Interviewer: The target is a YqcC-like domain-containing protein, with this sequence: MYQQTQAYLNQLSALLKKHEMWQSTPIEAHKLQSQVPFCHDTMAFDQWLQFVFIETIQQLITLEQPLPRNFAIAPMAEMFLVGKAGAEHVIALLSELDAFLGEAND

The starting minibinder is: SPEAEALAKLIEYVRLFIGFAKELVESLRPFAEQGNPKVKQLFDAFQGEVAASKKWLRELEAMQ

The predicted pose of the binder on its target:
Amino acid sequence: MYQQTQAYLNQLSALLKKHEMWQSTPIEAHKLQSQVPFCHDTMAFDQWLQFVFIETIQQLITLEQPLPRNFAIAPMAEMFLVGKAGAEHVIALLSELDAFLGEAND
Amino acid sequence: SPEAEALAKLIEYVRLFIGFAKELVESLRPFAEQGNPKVKQLFDAFQGEVAASKKWLRELEAMQ
């Protein structure tokens, strides 16, 4: 489970980089202190994927902690990445990750 | 109507996200309490996500 999840995170990072949705500099810590879903008032959704989502799953893998189930990030990506070049590839990969981490619940 | 259907689906997805965020908060909690700075930052961020998403869900439900 952890090896395959790591593979999905690596693919996600690569897709974000390929489509110019990857920030090479650290995000400012205050931007993580949002009262809006996905920190949408302080960062773009692709920045949230990079600095919050990927980082959190990576920490769970490193700490050998349970990975979340009942996971549906792809519908949120559909909503917040609308109009970005390459969004469809990111959404498709997130759909695969949703299915893998969940109980394959539809 | 298409608008009512879209709203119902959004409500469903926000509920799923809240569940996901709560699971992450609980998985991170012991390590955030141990003082790991990176984990503490993510733990706090996801606690904020839970609160924000619950508020958003209430607003969406009021539109039904």

Every structure and binding outcome here is a prediction, with no measured affinity behind it.

The first trial changes the binder's E to Q at position 23. What happens?

Designer: It is predicted to bind far more tightly and becomes the incumbent. Both side chains touch target P68 and hydrogen-bond to the R69 backbone. Binder F17 and F20 gain target I73, so better packing nearby may contribute.

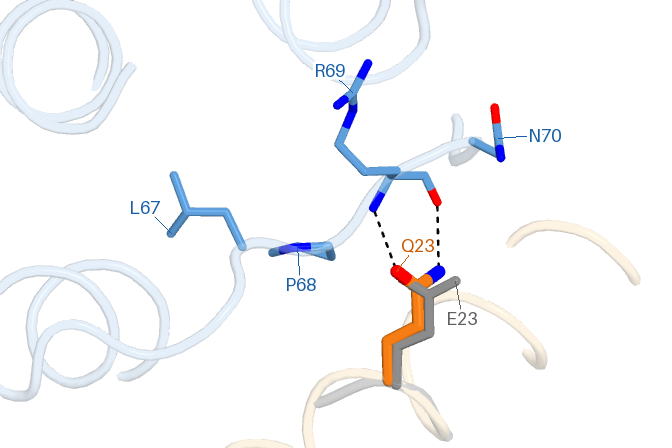
E to Q at position 23 beside target P68 and R69, with the old side chain gray, the new one orange and target residues blue. Dashes in these pictures mark polar contacts in a single prediction; the description keeps to bonds found in a majority of the models.

Interviewer: From there, Q to M at position 23 with A to Y at position 45?

Designer: That is a much poorer predicted binder. Methionine cannot keep the hydrogen bond to target R69. Where alanine only brushed target L32, tyrosine reaches L32, C39, W48 and V52, but its bulk may disturb the fit. Either mutation could be responsible.

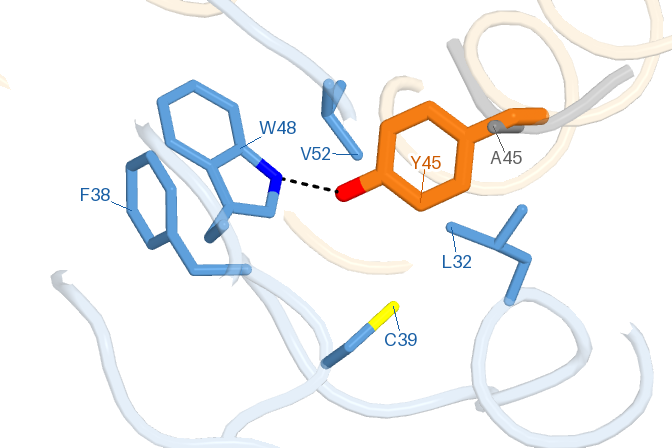
A to Y at position 45, with target L32, C39, W48 and V52.

Interviewer: Y to V at position 13 and F to Y at position 17?

Designer: Together they are predicted to weaken binding greatly. Valine keeps target M76 but loses P75. The new tyrosine hydrogen-bonds to the target F38 backbone and leaves I73, while binder E49 loses its hydrogen bond to target W48. The added hydroxyl may upset that polar arrangement.

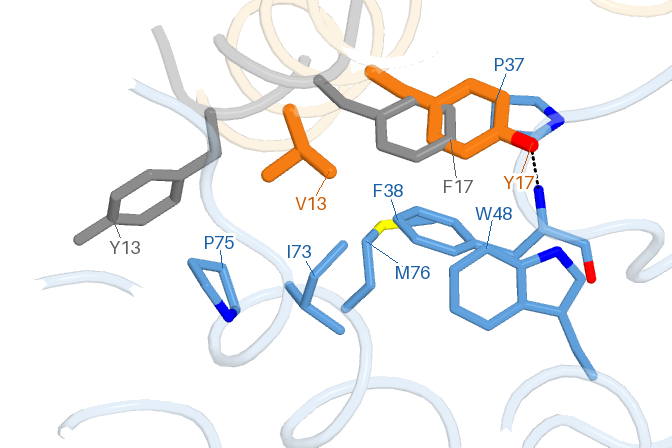
Y to V at position 13 and F to Y at position 17, with target F38, W48, P75 and M76.

Interviewer: Y to Q at position 13 and F to L at position 46?

Designer: This is a better predicted binder, and both mutations carry forward. Glutamine keeps target P75 without M76, and leucine keeps target V52 and T56 without W48. Smaller side chains might fit more easily, but the contacts don't explain the gain.

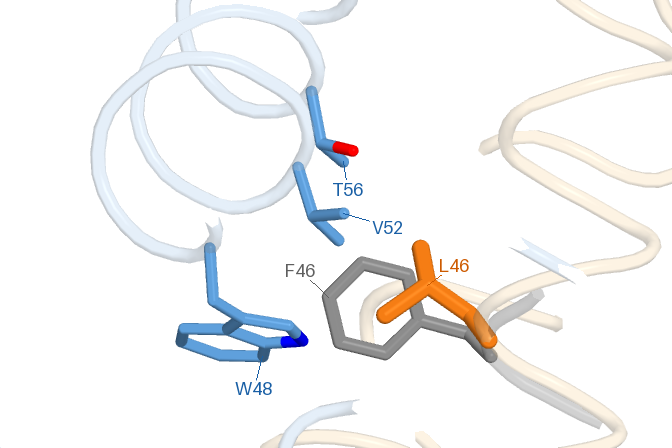
F to L at position 46, with target W48, V52 and T56.

Interviewer: What about L to E at position 10 with L to Y at position 24?

Designer: The variant is predicted to bind far more weakly, and its placement on the target is unreliable. Binder L10 lay against target M79, and binder L24 against target T56 and P68. A charge beside methionine or a large ring in limited space could each be harmful.

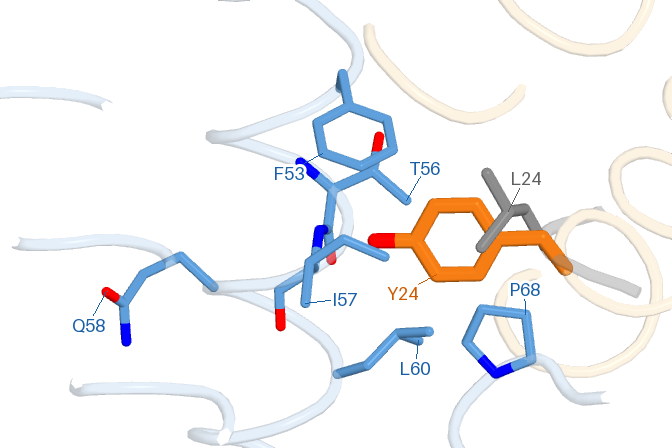
L to Y at position 24, overlaid on the incumbent's pose, with target T56, L60 and P68.

Interviewer: V to I at position 14?

Designer: It is a far poorer predicted binder. Valine grazed target M76, while isoleucine finds no lasting contact. Binder W56 loses target M76 and M79, and binder F17 loses target I73, suggesting that the extra carbon displaces its neighbours.

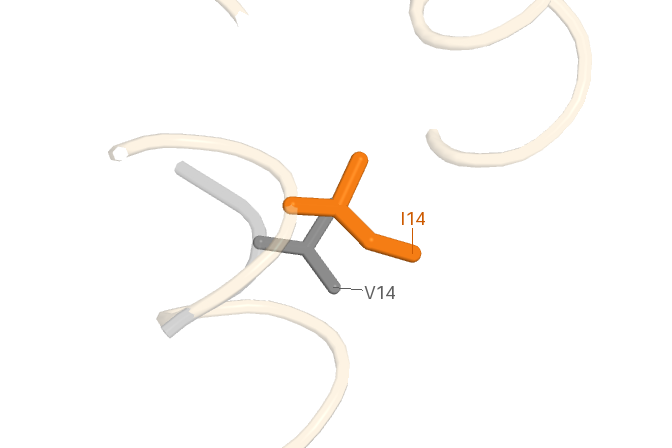
V to I at position 14, with no target residue near enough to draw.

Interviewer: L to M at position 42 and E to S at position 49?

Designer: Predicted binding is much weaker. Methionine adds target T56 and Q59 to leucine's contact with E55. Serine, though, gives up glutamate's packing against target F38 and W48 and its hydrogen bond to the F38 backbone, probably because it is too short.

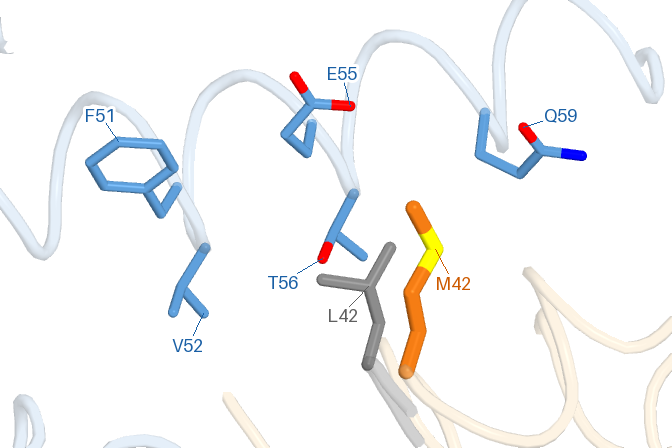
L to M at position 42, with target E55, T56 and Q59.

Interviewer: Q to K at position 23 and L to S at position 42?

Designer: The pair is predicted to weaken binding. Lysine only skims target R69, losing the backbone hydrogen bond and the P68 contact. Serine trades packing against target E55 for a hydrogen bond to Q59. Either loss could matter.

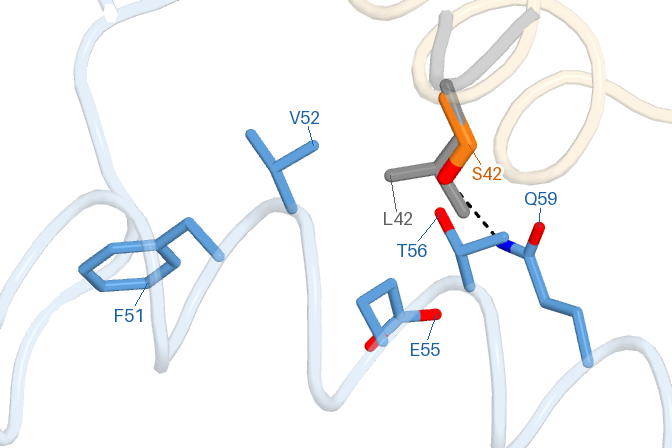
L to S at position 42, with target E55 and Q59.

Interviewer: Q to L at position 41?

Designer: Predicted binding is essentially unchanged, so the incumbent keeps glutamine. Leucine retains target L32 and adds A29, apparently to little benefit.

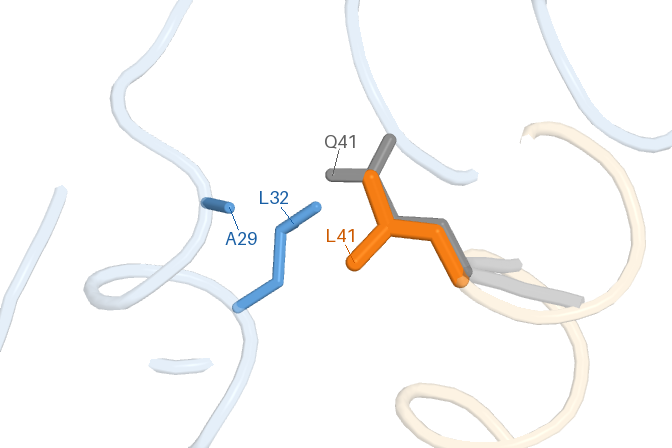
Q to L at position 41, with target A29 and L32.

Interviewer: L to F at position 10 with E to F at position 49?

Designer: That is predicted to bind much more weakly. Position 10 still meets target M79. At 49, the ring rests against target F38 and W48 but cannot hydrogen-bond to the backbone. As with serine, losing that bond is a plausible cost.

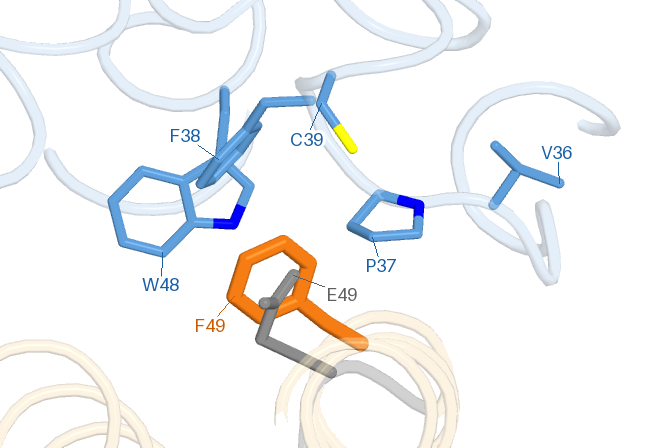
E to F at position 49, with target P37, F38 and W48.

Interviewer: F to I at position 31 and Q to Y at position 41?

Designer: They make a much poorer predicted binder. Isoleucine still meets target L63 and Q65, and tyrosine keeps target L32 while adding A29. These contacts leave the drop unexplained.

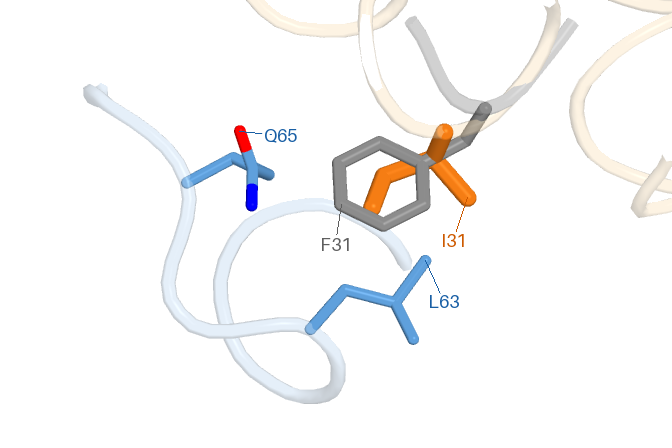
F to I at position 31, with target L63 and Q65.

Interviewer: L to T at position 42, on its own?

Designer: It is predicted to bind more weakly. Threonine leaves target E55 for T56 and Q59, hydrogen-bonding to the latter, while binder L28 and V39 lose target contacts. The new bond seemingly fails to repay the lost packing.

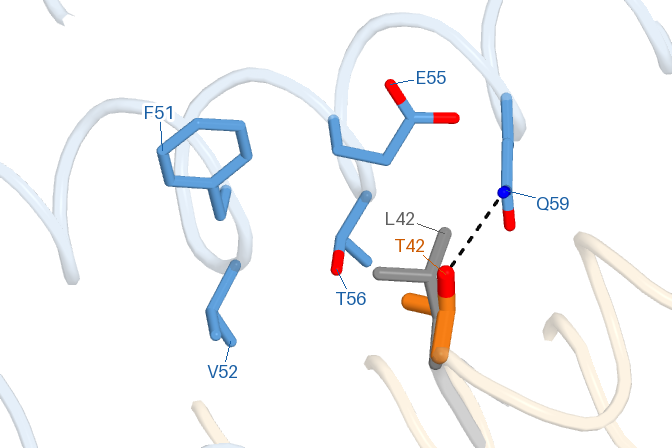
L to T at position 42, with target E55, T56 and Q59.

Interviewer: L to N at position 42 with W to V at position 56?

Designer: This is predicted to weaken binding sharply. Asparagine swaps target E55 for a hydrogen bond to Q59. Tryptophan spanned target P37, M76, M79 and F80, whereas valine reaches only V36 and P37, probably leaving a hydrophobic patch uncovered.

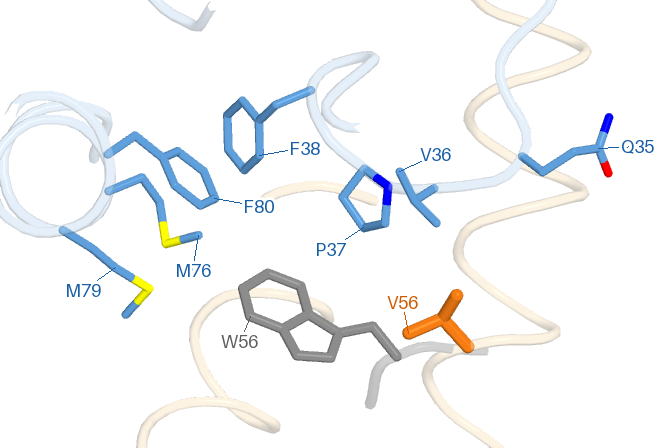
W to V at position 56, with target P37, M76, M79 and F80.

Interviewer: And F to L at position 31?

Designer: A far poorer predicted binder results. Leucine touches target L63 and Q65, just as phenylalanine does. The isoleucine variant also fell, so the broad, flat ring may matter, though the contacts don't show why.

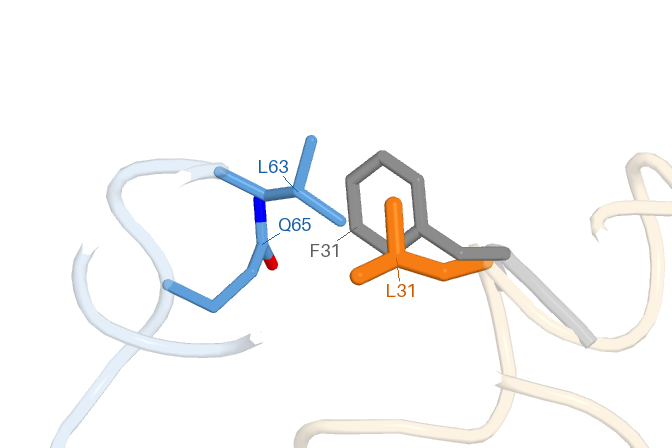
F to L at position 31, with target L63 and Q65.

Interviewer: L to S at position 24 and S to L at position 27?

Designer: This variant is predicted to bind more tightly and becomes the incumbent. Position 24 now only grazes target T56 and P68. Leucine at 27 gives up serine's hydrogen bond to the target P66 backbone but lies against L60, P66 and P68, while binder F20 gains target T56 and I57. Moving the bulk one helical turn may fill this surface better.

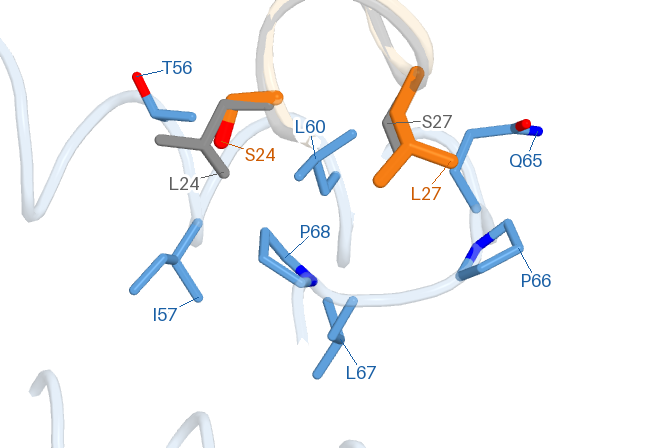
L to S at position 24 and S to L at position 27, with target T56, L60, P66 and P68.

Interviewer: L to W at position 10 and F to Y at position 20?

Designer: Binding is predicted to be far weaker. Tryptophan adds target P75 and M76 to M79, but tyrosine loses target T56 and I57. Its hydroxyl may suit that largely hydrophobic pocket poorly, although neither mutation is isolated.

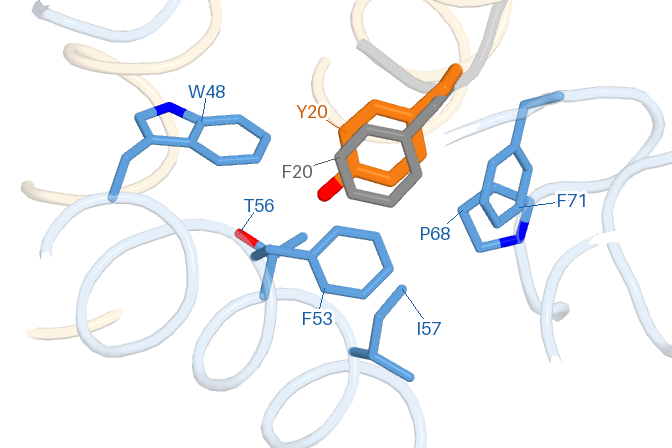
F to Y at position 20, with target F53, T56, I57, P68 and F71.

Interviewer: Which design ranks highest overall?

Designer: The one carrying E to Q at position 23, Y to Q at position 13, F to L at position 46, L to S at position 24 and S to L at position 27. It is predicted to bind far more tightly than the start, with a confidently modelled interface.

Its sequence is: SPEAEALAKLIEQVRLFIGFAKQSVELLRPFAEQGNPKVKQLFDALQGEVAASKKWLRELEAMQ

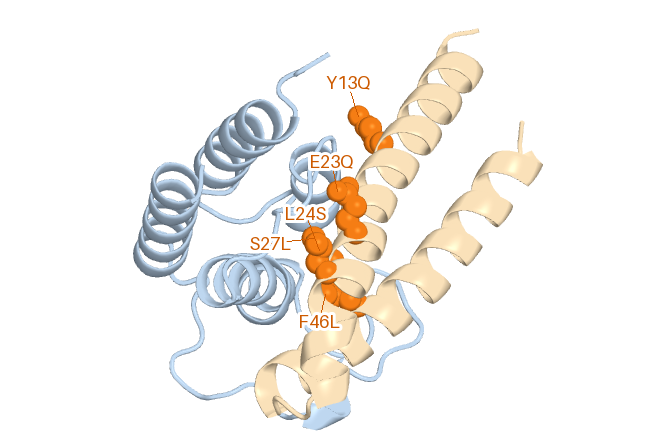
The whole final complex, with the target pale blue, the binder pale orange and side chains that differ from the start as orange spheres.

Interviewer: What does this target want from a binder?

Designer: The predictions favor aromatic side chains on its hydrophobic patches: binder F17 against target F38, W48 and I73; binder F20 among target F53, I57, P68 and F71; binder F31 on target L63; and binder W56 across target M76, M79 and F80. Leucines at binder positions 10, 27, 28, 42 and 46 complete the packing, with a small residue at 24 accompanying the leucine at 27.

They also favor polar side chains that reach the target's backbone, binder Q23 to target R69 and binder E49 to target F38. At 23, the neutral amide clearly beats the acid. Binder K38 forms a salt bridge with target E55, though no trial tests it, and position 41 accepts glutamine or leucine.

Single mutations argue against isoleucine at 14, leucine at 31 and threonine at 42. Paired mutations argue, less directly, against hydroxyls on the rings at 17 and 20, charge or extra bulk at 10, shrinking 56, and giving up the backbone hydrogen bonds at 23 and 49. Touching more target residues does not by itself strengthen predicted binding.